# Varying a nanobody against a Cytophagia DUF4286 protein

Our target was the DUF4286 domain-containing protein from Cytophagia.

Target sequence: MILYNTTYSVADEVAADWLRWMKRFFLPAVMATELPVSHKILRLLTELDNGGTTYSVQLDFTTMADYAAYQQYHADALRERIQHRFGNQFISFDTLLEEA

Starting nanobody, numbered sequentially along the chain: EVQLVESGGGLVQPGGSLTLSCAASGFTYIPFAMAWYRQAPGKKRELVAGILINGVADYMDSVKGRFTISRDNAKNSVYLQMNSLRAEDTAVYYCAAEVIGRYYYELYWGQGTLVTVSS

The predicted pose of the binder on its target:
């Protein structure tokens, strides 16, 4: 199982809207690709730098091939959706993990 | 060949109403999402409203409560009911459609229809 994690630091004033939009629009679009098999959104409880609200958005892929197809065909377009909707109100970084 | 054709634009007084329509043809699959964008002179194109295949809709803040997006999946059509129109709603309105599959992502645009809100 391959875990694709994106950590978002979202400005506090839009965090509730960001979370609602992620659940209602973004994640349905991700799952419409039929490449990830599951997803989860987590909120960081132990904030070290209070510049915003931190979320982990996790996608599980059965194979590296499915992850690679997601990146090749969809990732840029889906990232553009977030950028278009929320612009400079968040920053993010990605981590690719495998169950050990 | 995929085509999106907008209609319903025109001149309307402030406080008036218009219905925009977008007829889609040439799609092999029902688009996952359809949307209306607009572009006013000297401004960047902005998302006005979007609607998913399951009917879930989202709106930019300035049009919430005034505009309603809807779609007909059997016809691959999308509509924008615009009420309580204001001068700032003046723009060219573009229909967009998004098709998603495992190895396939496509975004299609119409040619646009002009909406002018003026007394």

All the structures and binding effects here were computed, and it would take experiments to confirm them.

## Trial 1: D58N

We began in the nanobody's CDR2 with D58N, which was predicted to weaken binding severely. In the starting design, our first template, Asp58 lay against the target's Phe25 and formed a salt bridge with its Arg85. With asparagine, the nanobody could no longer be placed reliably. Notice that the amide kept nearly the same shape and gave up the charge, so the salt bridge was probably what mattered. We kept the aspartate.

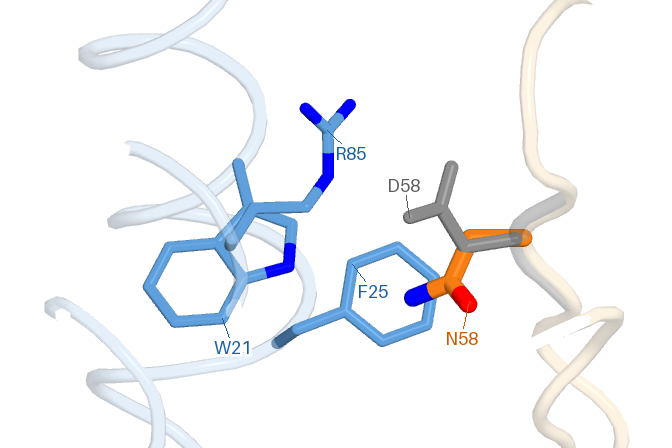
D58N laid onto the template's pose, with the old side chain in gray, the new one in orange, and the target's Trp21, Phe25 and Arg85 in blue. Here and below, any dashes link polar atoms that lie close in one sampled model; some don't hold up in repeat predictions, and the text doesn't count them.

## Trial 2: V56T

With V56T, also in CDR2, predicted affinity was essentially unchanged. Val56 rested against Arg24 and Phe25 on a target helix, and threonine did the same. The two side chains have a similar branched shape, and exchanging a methyl for a hydroxyl apparently made little difference here. The template stayed as it was.

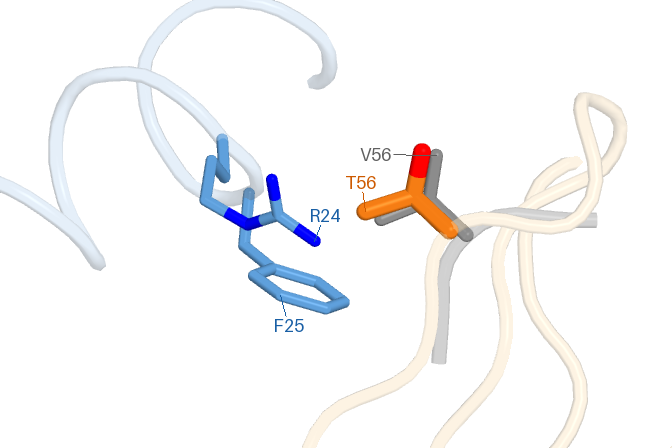
V56T beside the target's Arg24 and Phe25.

## Trial 3: F32K

Moving to CDR1, we came to F32K, which underperformed the template in silico. The ring of Phe32 had covered the target's Pro28, Ala29 and Ala32, a helical patch of small nonpolar side chains. The lysine variant gave no dependable binding geometry. A flexible chain ending in a charge was presumably a poor substitute for a broad, flat ring, and Phe32 stayed.

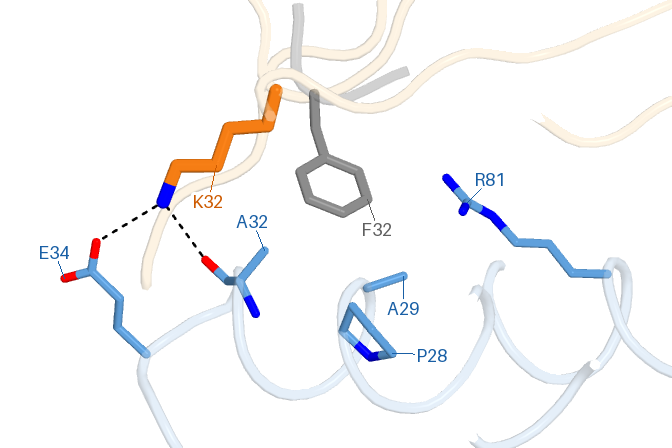
F32K with the target's Pro28, Ala29, Ala32, Glu34 and Arg81.

## Trial 4: E98Q

In CDR3, E98Q was expected to reduce affinity. The nanobody's Glu98 had formed a salt bridge with Arg81 on a target helix, and with glutamine the arrangement of the complex became uncertain. Glutamine can still make hydrogen bonds but carries no charge, so this looked like another place where a target arginine favored an acidic partner. The change was dropped.

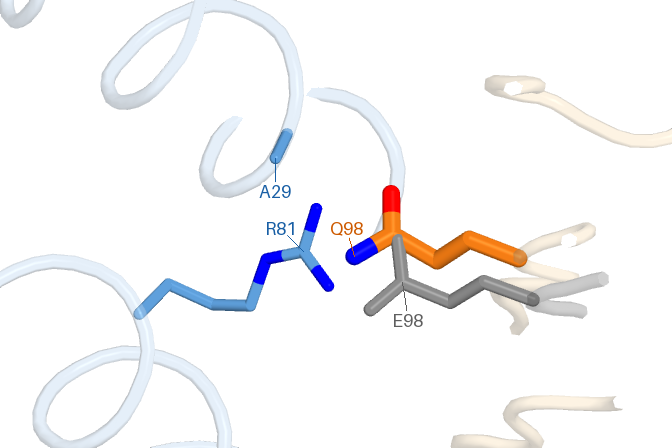
E98Q near the target's Ala29 and Arg81.

## Trial 5: F32P

Back in CDR1, we had F32P, and the modelled interface deteriorated sharply. Where Phe32 had lain across the target's Pro28, Ala29 and Ala32, we now had no trustworthy contacts to inspect. Proline offers much less surface and also restricts the backbone, so it may have both uncovered the patch and distorted the loop. The template kept its phenylalanine.

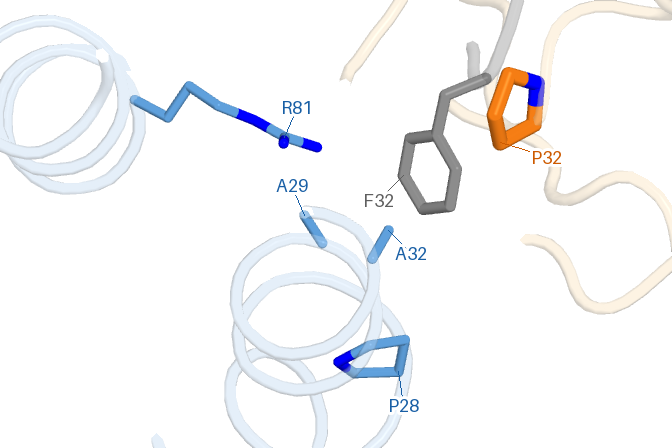
F32P with the target's Pro28, Ala29, Ala32 and Arg81.

## Trial 6: L52V

The change L52V shortened a CDR2 side chain, and predicted affinity fell. Leu52 had leaned on the target's Phe25, whereas the valine variant had no well-defined position on the target. Both residues are hydrophobic, so the likely issue was reach: valine branches closer to the backbone and may have stopped short of the ring. We retained leucine.

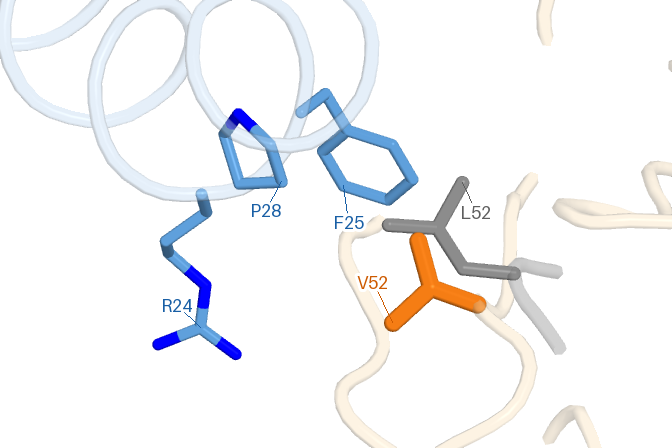
L52V near the target's Arg24, Phe25 and Pro28.

## Trial 7: R102F

Next came R102F in CDR3, which underperformed in silico by a wide margin. Consider what Arg102 had been doing. It formed a salt bridge with the target's Asp66, hydrogen-bonded to the backbone of Glu34 in a target loop, and lay along neighboring Leu35. It also had a backbone hydrogen bond with the target's His74.

No convincing complex emerged with phenylalanine. A ring might supply nonpolar packing, but it has neither the charge nor the hydrogen-bond donors of arginine, which probably explained the loss. Arg102 remained.

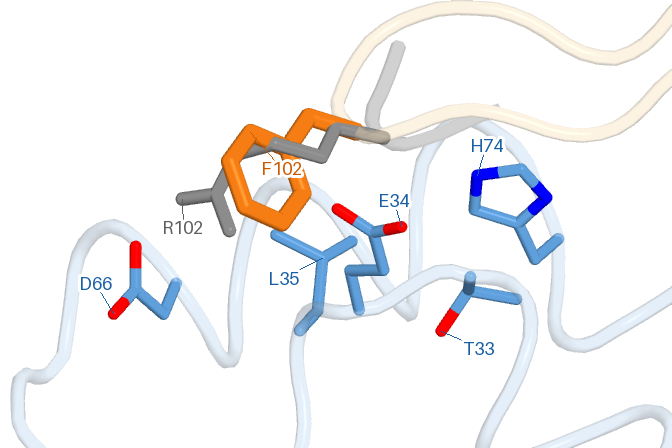
R102F among the target's Thr33, Glu34, Leu35, Asp66 and His74.

## Trial 8: Y103D

One position along, Y103D was predicted to weaken binding greatly. The nanobody's Tyr103 had nestled against Ala69 and Tyr73 on a target helix, and the aspartate variant could not be positioned with any certainty. The plausible reading was that a short, charged group lost the aromatic packing and was costly to shield from water. We left the template alone.

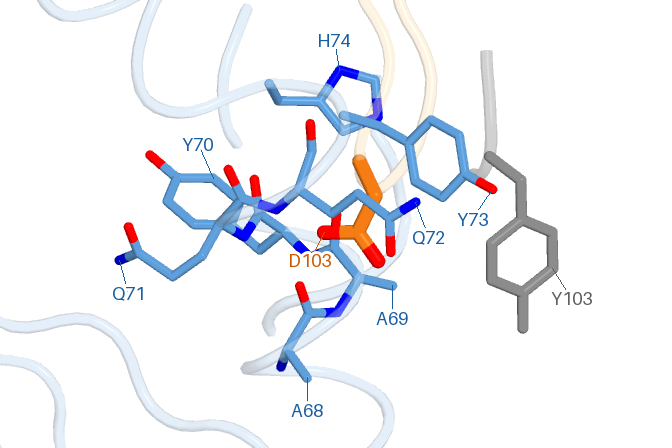
Y103D laid onto the template's pose, beside the target stretch from Ala68 to His74, including Ala69 and Tyr73.

## Trial 9: F32I

With F32I in CDR1, predicted affinity fell steeply. The template's packing against the target's Pro28, Ala29 and Ala32 gave way to an unreliable model, and we again kept Phe32.

Now compare the replacements at this position. Isoleucine preserved the nonpolar character, yet it cost more than lysine had, so hydrophobicity alone could not be the explanation. The patch seemed to favor the shape and reach of the ring, which a long, flexible lysine perhaps imitated less poorly than isoleucine or proline.

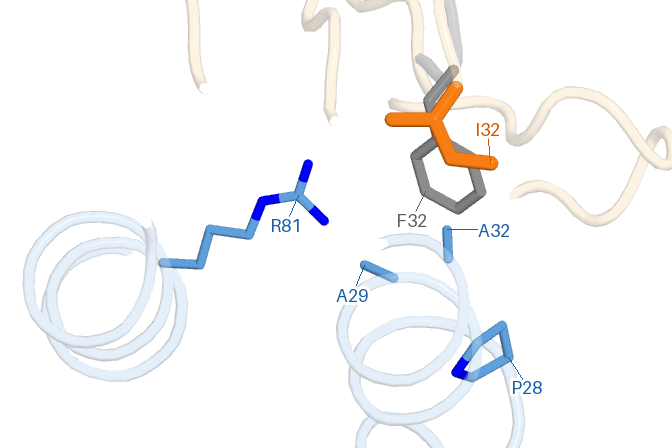
F32I beside the target's Pro28, Ala29, Ala32 and Arg81.

## Trial 10: G101S

Adding a small side chain to CDR3 with G101S left the modelled interface about as good as before. Gly101 had a backbone hydrogen bond with the target's His74, and Ser101 preserved it. The loop apparently did not depend on glycine's unusual flexibility, but with no clear gain, serine was not carried forward.

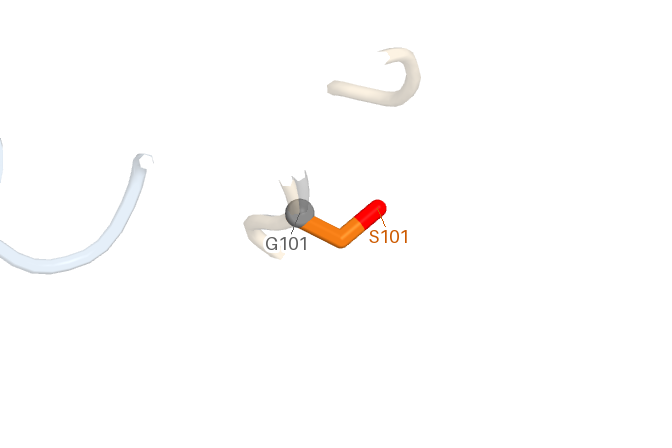
G101S, with no target residue close enough to be drawn.

## Trial 11: I100K

The neighboring change I100K was expected to reduce affinity drastically. The nanobody's Ile100 had fitted against the target's Ala32 and Thr33, and with lysine no credible binding mode was found. Those small helical residues offered nothing to balance a positive charge, so a compact hydrophobic side chain probably suited them much better. Isoleucine stayed.

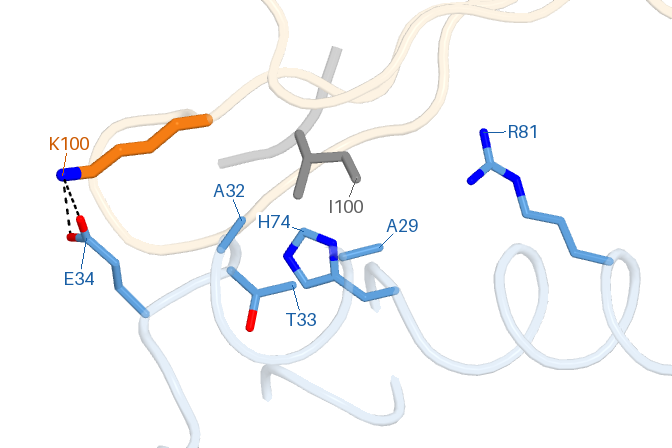
I100K with nearby target residues, including Ala29, Ala32, Thr33 and Glu34.

## Trial 12: G101R

Returning to position 101, we had G101R, and it outperformed the template in silico. Arginine kept the backbone hydrogen bond with the target's His74, just as glycine and serine had, and gained no steady contact of its own. The contacts therefore did not explain the result. An effect on loop shape or longer-range electrostatics was possible, but that was only conjecture. This variant became the template.

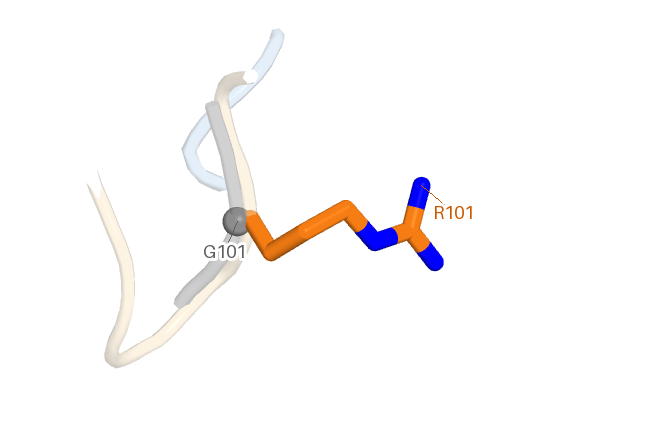
G101R, with no target residue near enough to appear.

## Trial 13: Y104G

On the Arg101 template, Y104G removed a CDR3 side chain, and the modelled interface deteriorated. Tyr104 had only grazed the target's Tyr73 and His74, and glycine did likewise, so direct contacts told us little. Perhaps the ring supported the loop, or glycine made it too mobile. We kept the tyrosine.

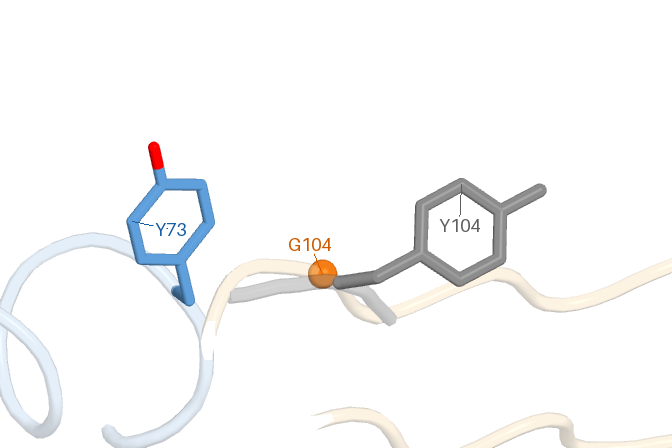
Y104G near the target's Tyr73.

## Trial 14: V56T

The CDR2 change V56T came up again, now alongside Arg101, and predicted affinity held about steady. Valine touched the target's Arg24 and Phe25, while threonine this time retained only Phe25. That suggested the contact with Arg24 contributed little. The template continued with Val56.

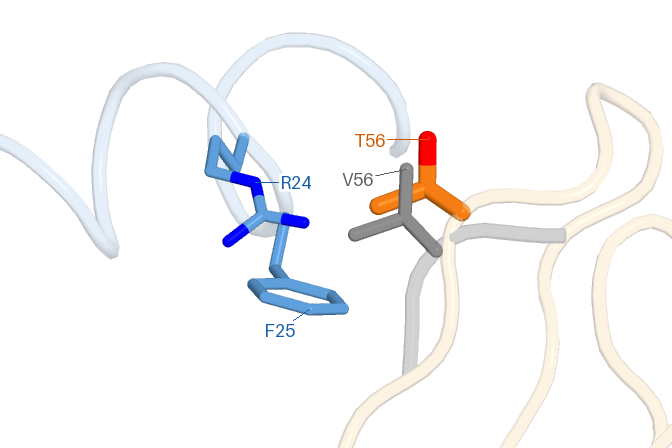
V56T with the target's Arg24 and Phe25.

## Trial 15: Y104F

In CDR3, Y104F performed on a par with the template in silico. Like tyrosine, phenylalanine made only glancing contact with the target's Tyr73 and His74. Put this beside the glycine result and you have a useful comparison: the hydroxyl seemed dispensable, while the ring seemed to contribute, possibly by bracing the loop. Tyr104 stayed in place.

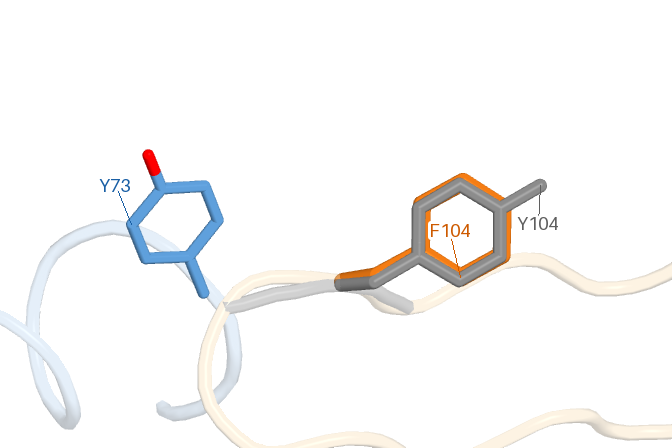
Y104F beside the target's Tyr73.

## Trial 16: E98R

Reversing a CDR3 charge with E98R was predicted to weaken binding substantially. Glu98 had been paired with the target's Arg81, and the arginine variant's placement was too uncertain to interpret. Neutralizing this position had carried a penalty, and making it positive carried a larger one. That order was consistent with losing an attraction and then adding repulsion, although extra bulk may have contributed. We retained glutamate.

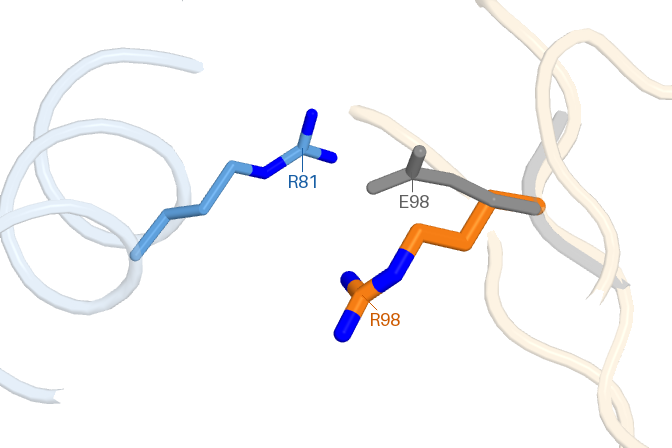
E98R laid onto the template's pose, next to the target's Arg81.

## Trial 17: N54S

With N54S in CDR2, predicted affinity rose. Neither asparagine nor serine made a lasting contact with the target, so the interface offered no direct explanation. The position lay between the nanobody's Leu52 and Val56, and serine may have helped the loop present those residues to the target's Phe25. Ser54 joined Arg101 in the template.

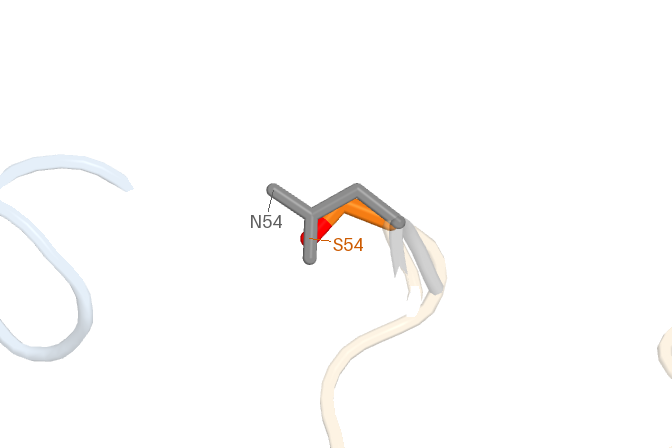
N54S, with no target residue within drawing range.

## Trial 18: V56Y

On that template, V56Y was expected to reduce affinity. Val56 had contacted both Arg24 and Phe25 of the target, but the larger tyrosine met only Arg24. Recall that threonine kept Phe25 in both of its trials and cost essentially nothing, with or without Arg24. Together, these variants pointed to Phe25 as the important partner, best reached by a small, branched side chain. Valine remained.

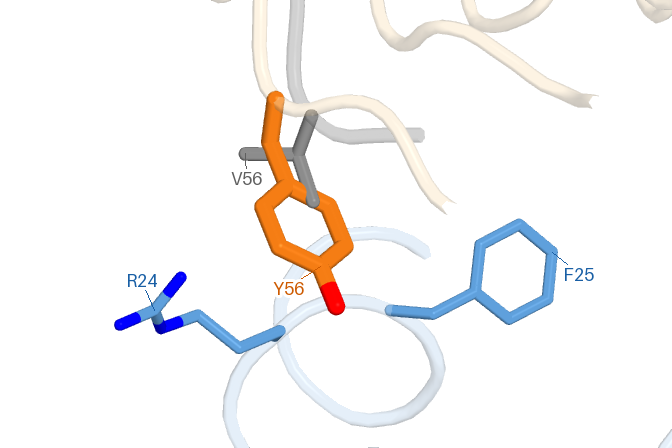
V56Y beside the target's Arg24 and Phe25.

## Trial 19: Y105H

The change Y105H put a smaller ring into CDR3, and the modelled interface improved. Tyr105 had rested only on the target's Ala77. Histidine kept that contact, extended its packing to the target's His74 and Leu78, and hydrogen-bonded to His74. Its compact ring, with nitrogens able to donate or accept a hydrogen bond, probably fitted more closely against this helical surface. We carried His105 forward.

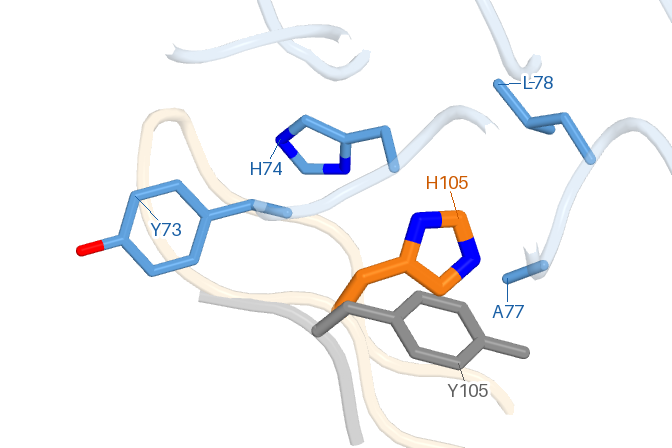
Y105H with the target's Tyr73, His74, Ala77 and Leu78.

## The resulting design and what the predictions favored

The best design overall combined N54S, G101R and Y105H, and it far outperformed the starting nanobody in silico.

Its sequence: EVQLVESGGGLVQPGGSLTLSCAASGFTYIPFAMAWYRQAPGKKRELVAGILISGVADYMDSVKGRFTISRDNAKNSVYLQMNSLRAEDTAVYYCAAEVIRRYYHELYWGQGTLVTVSS

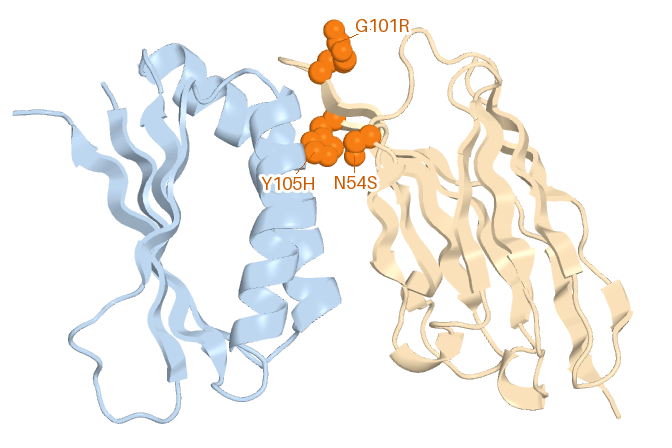
The whole final complex, with the target in pale blue, the nanobody in pale orange, and the side chains of Ser54, Arg101 and His105 as orange spheres.

So what did this target want from a binder? First, the predictions favored matched charges. In the confidently modelled final interface, the nanobody's Asp58 and Glu98 paired with the target's Arg85 and Arg81, respectively, while its Arg102 engaged the target's Asp66 and the backbone of Glu34.

Second, they favored packing with particular shapes. The nanobody's aromatic Phe32 and aliphatic Ile100 shared the target patch formed by Pro28, Ala29, Ala32 and Thr33, and the ring of its Tyr103 met the target's Ala69 and Tyr73. The target's Phe25 was best served by leucine at binder position 52 and a small, branched residue at 56. At binder position 105, histidine offered both packing and a hydrogen bond to the target's His74.

Third, they favored some binder side chains for reasons the contacts left open: serine at 54, arginine at 101 and an aromatic ring at 104.

As for what to avoid in the binder, the predictions argued against neutralizing or reversing the paired charges, putting charge at 32, 100 or 103, shortening Leu52, or placing a bulky ring at 56. Even a nonpolar replacement for Phe32 was expected to reduce affinity greatly, so this surface appeared to need the shape of a side chain matched as carefully as its chemistry.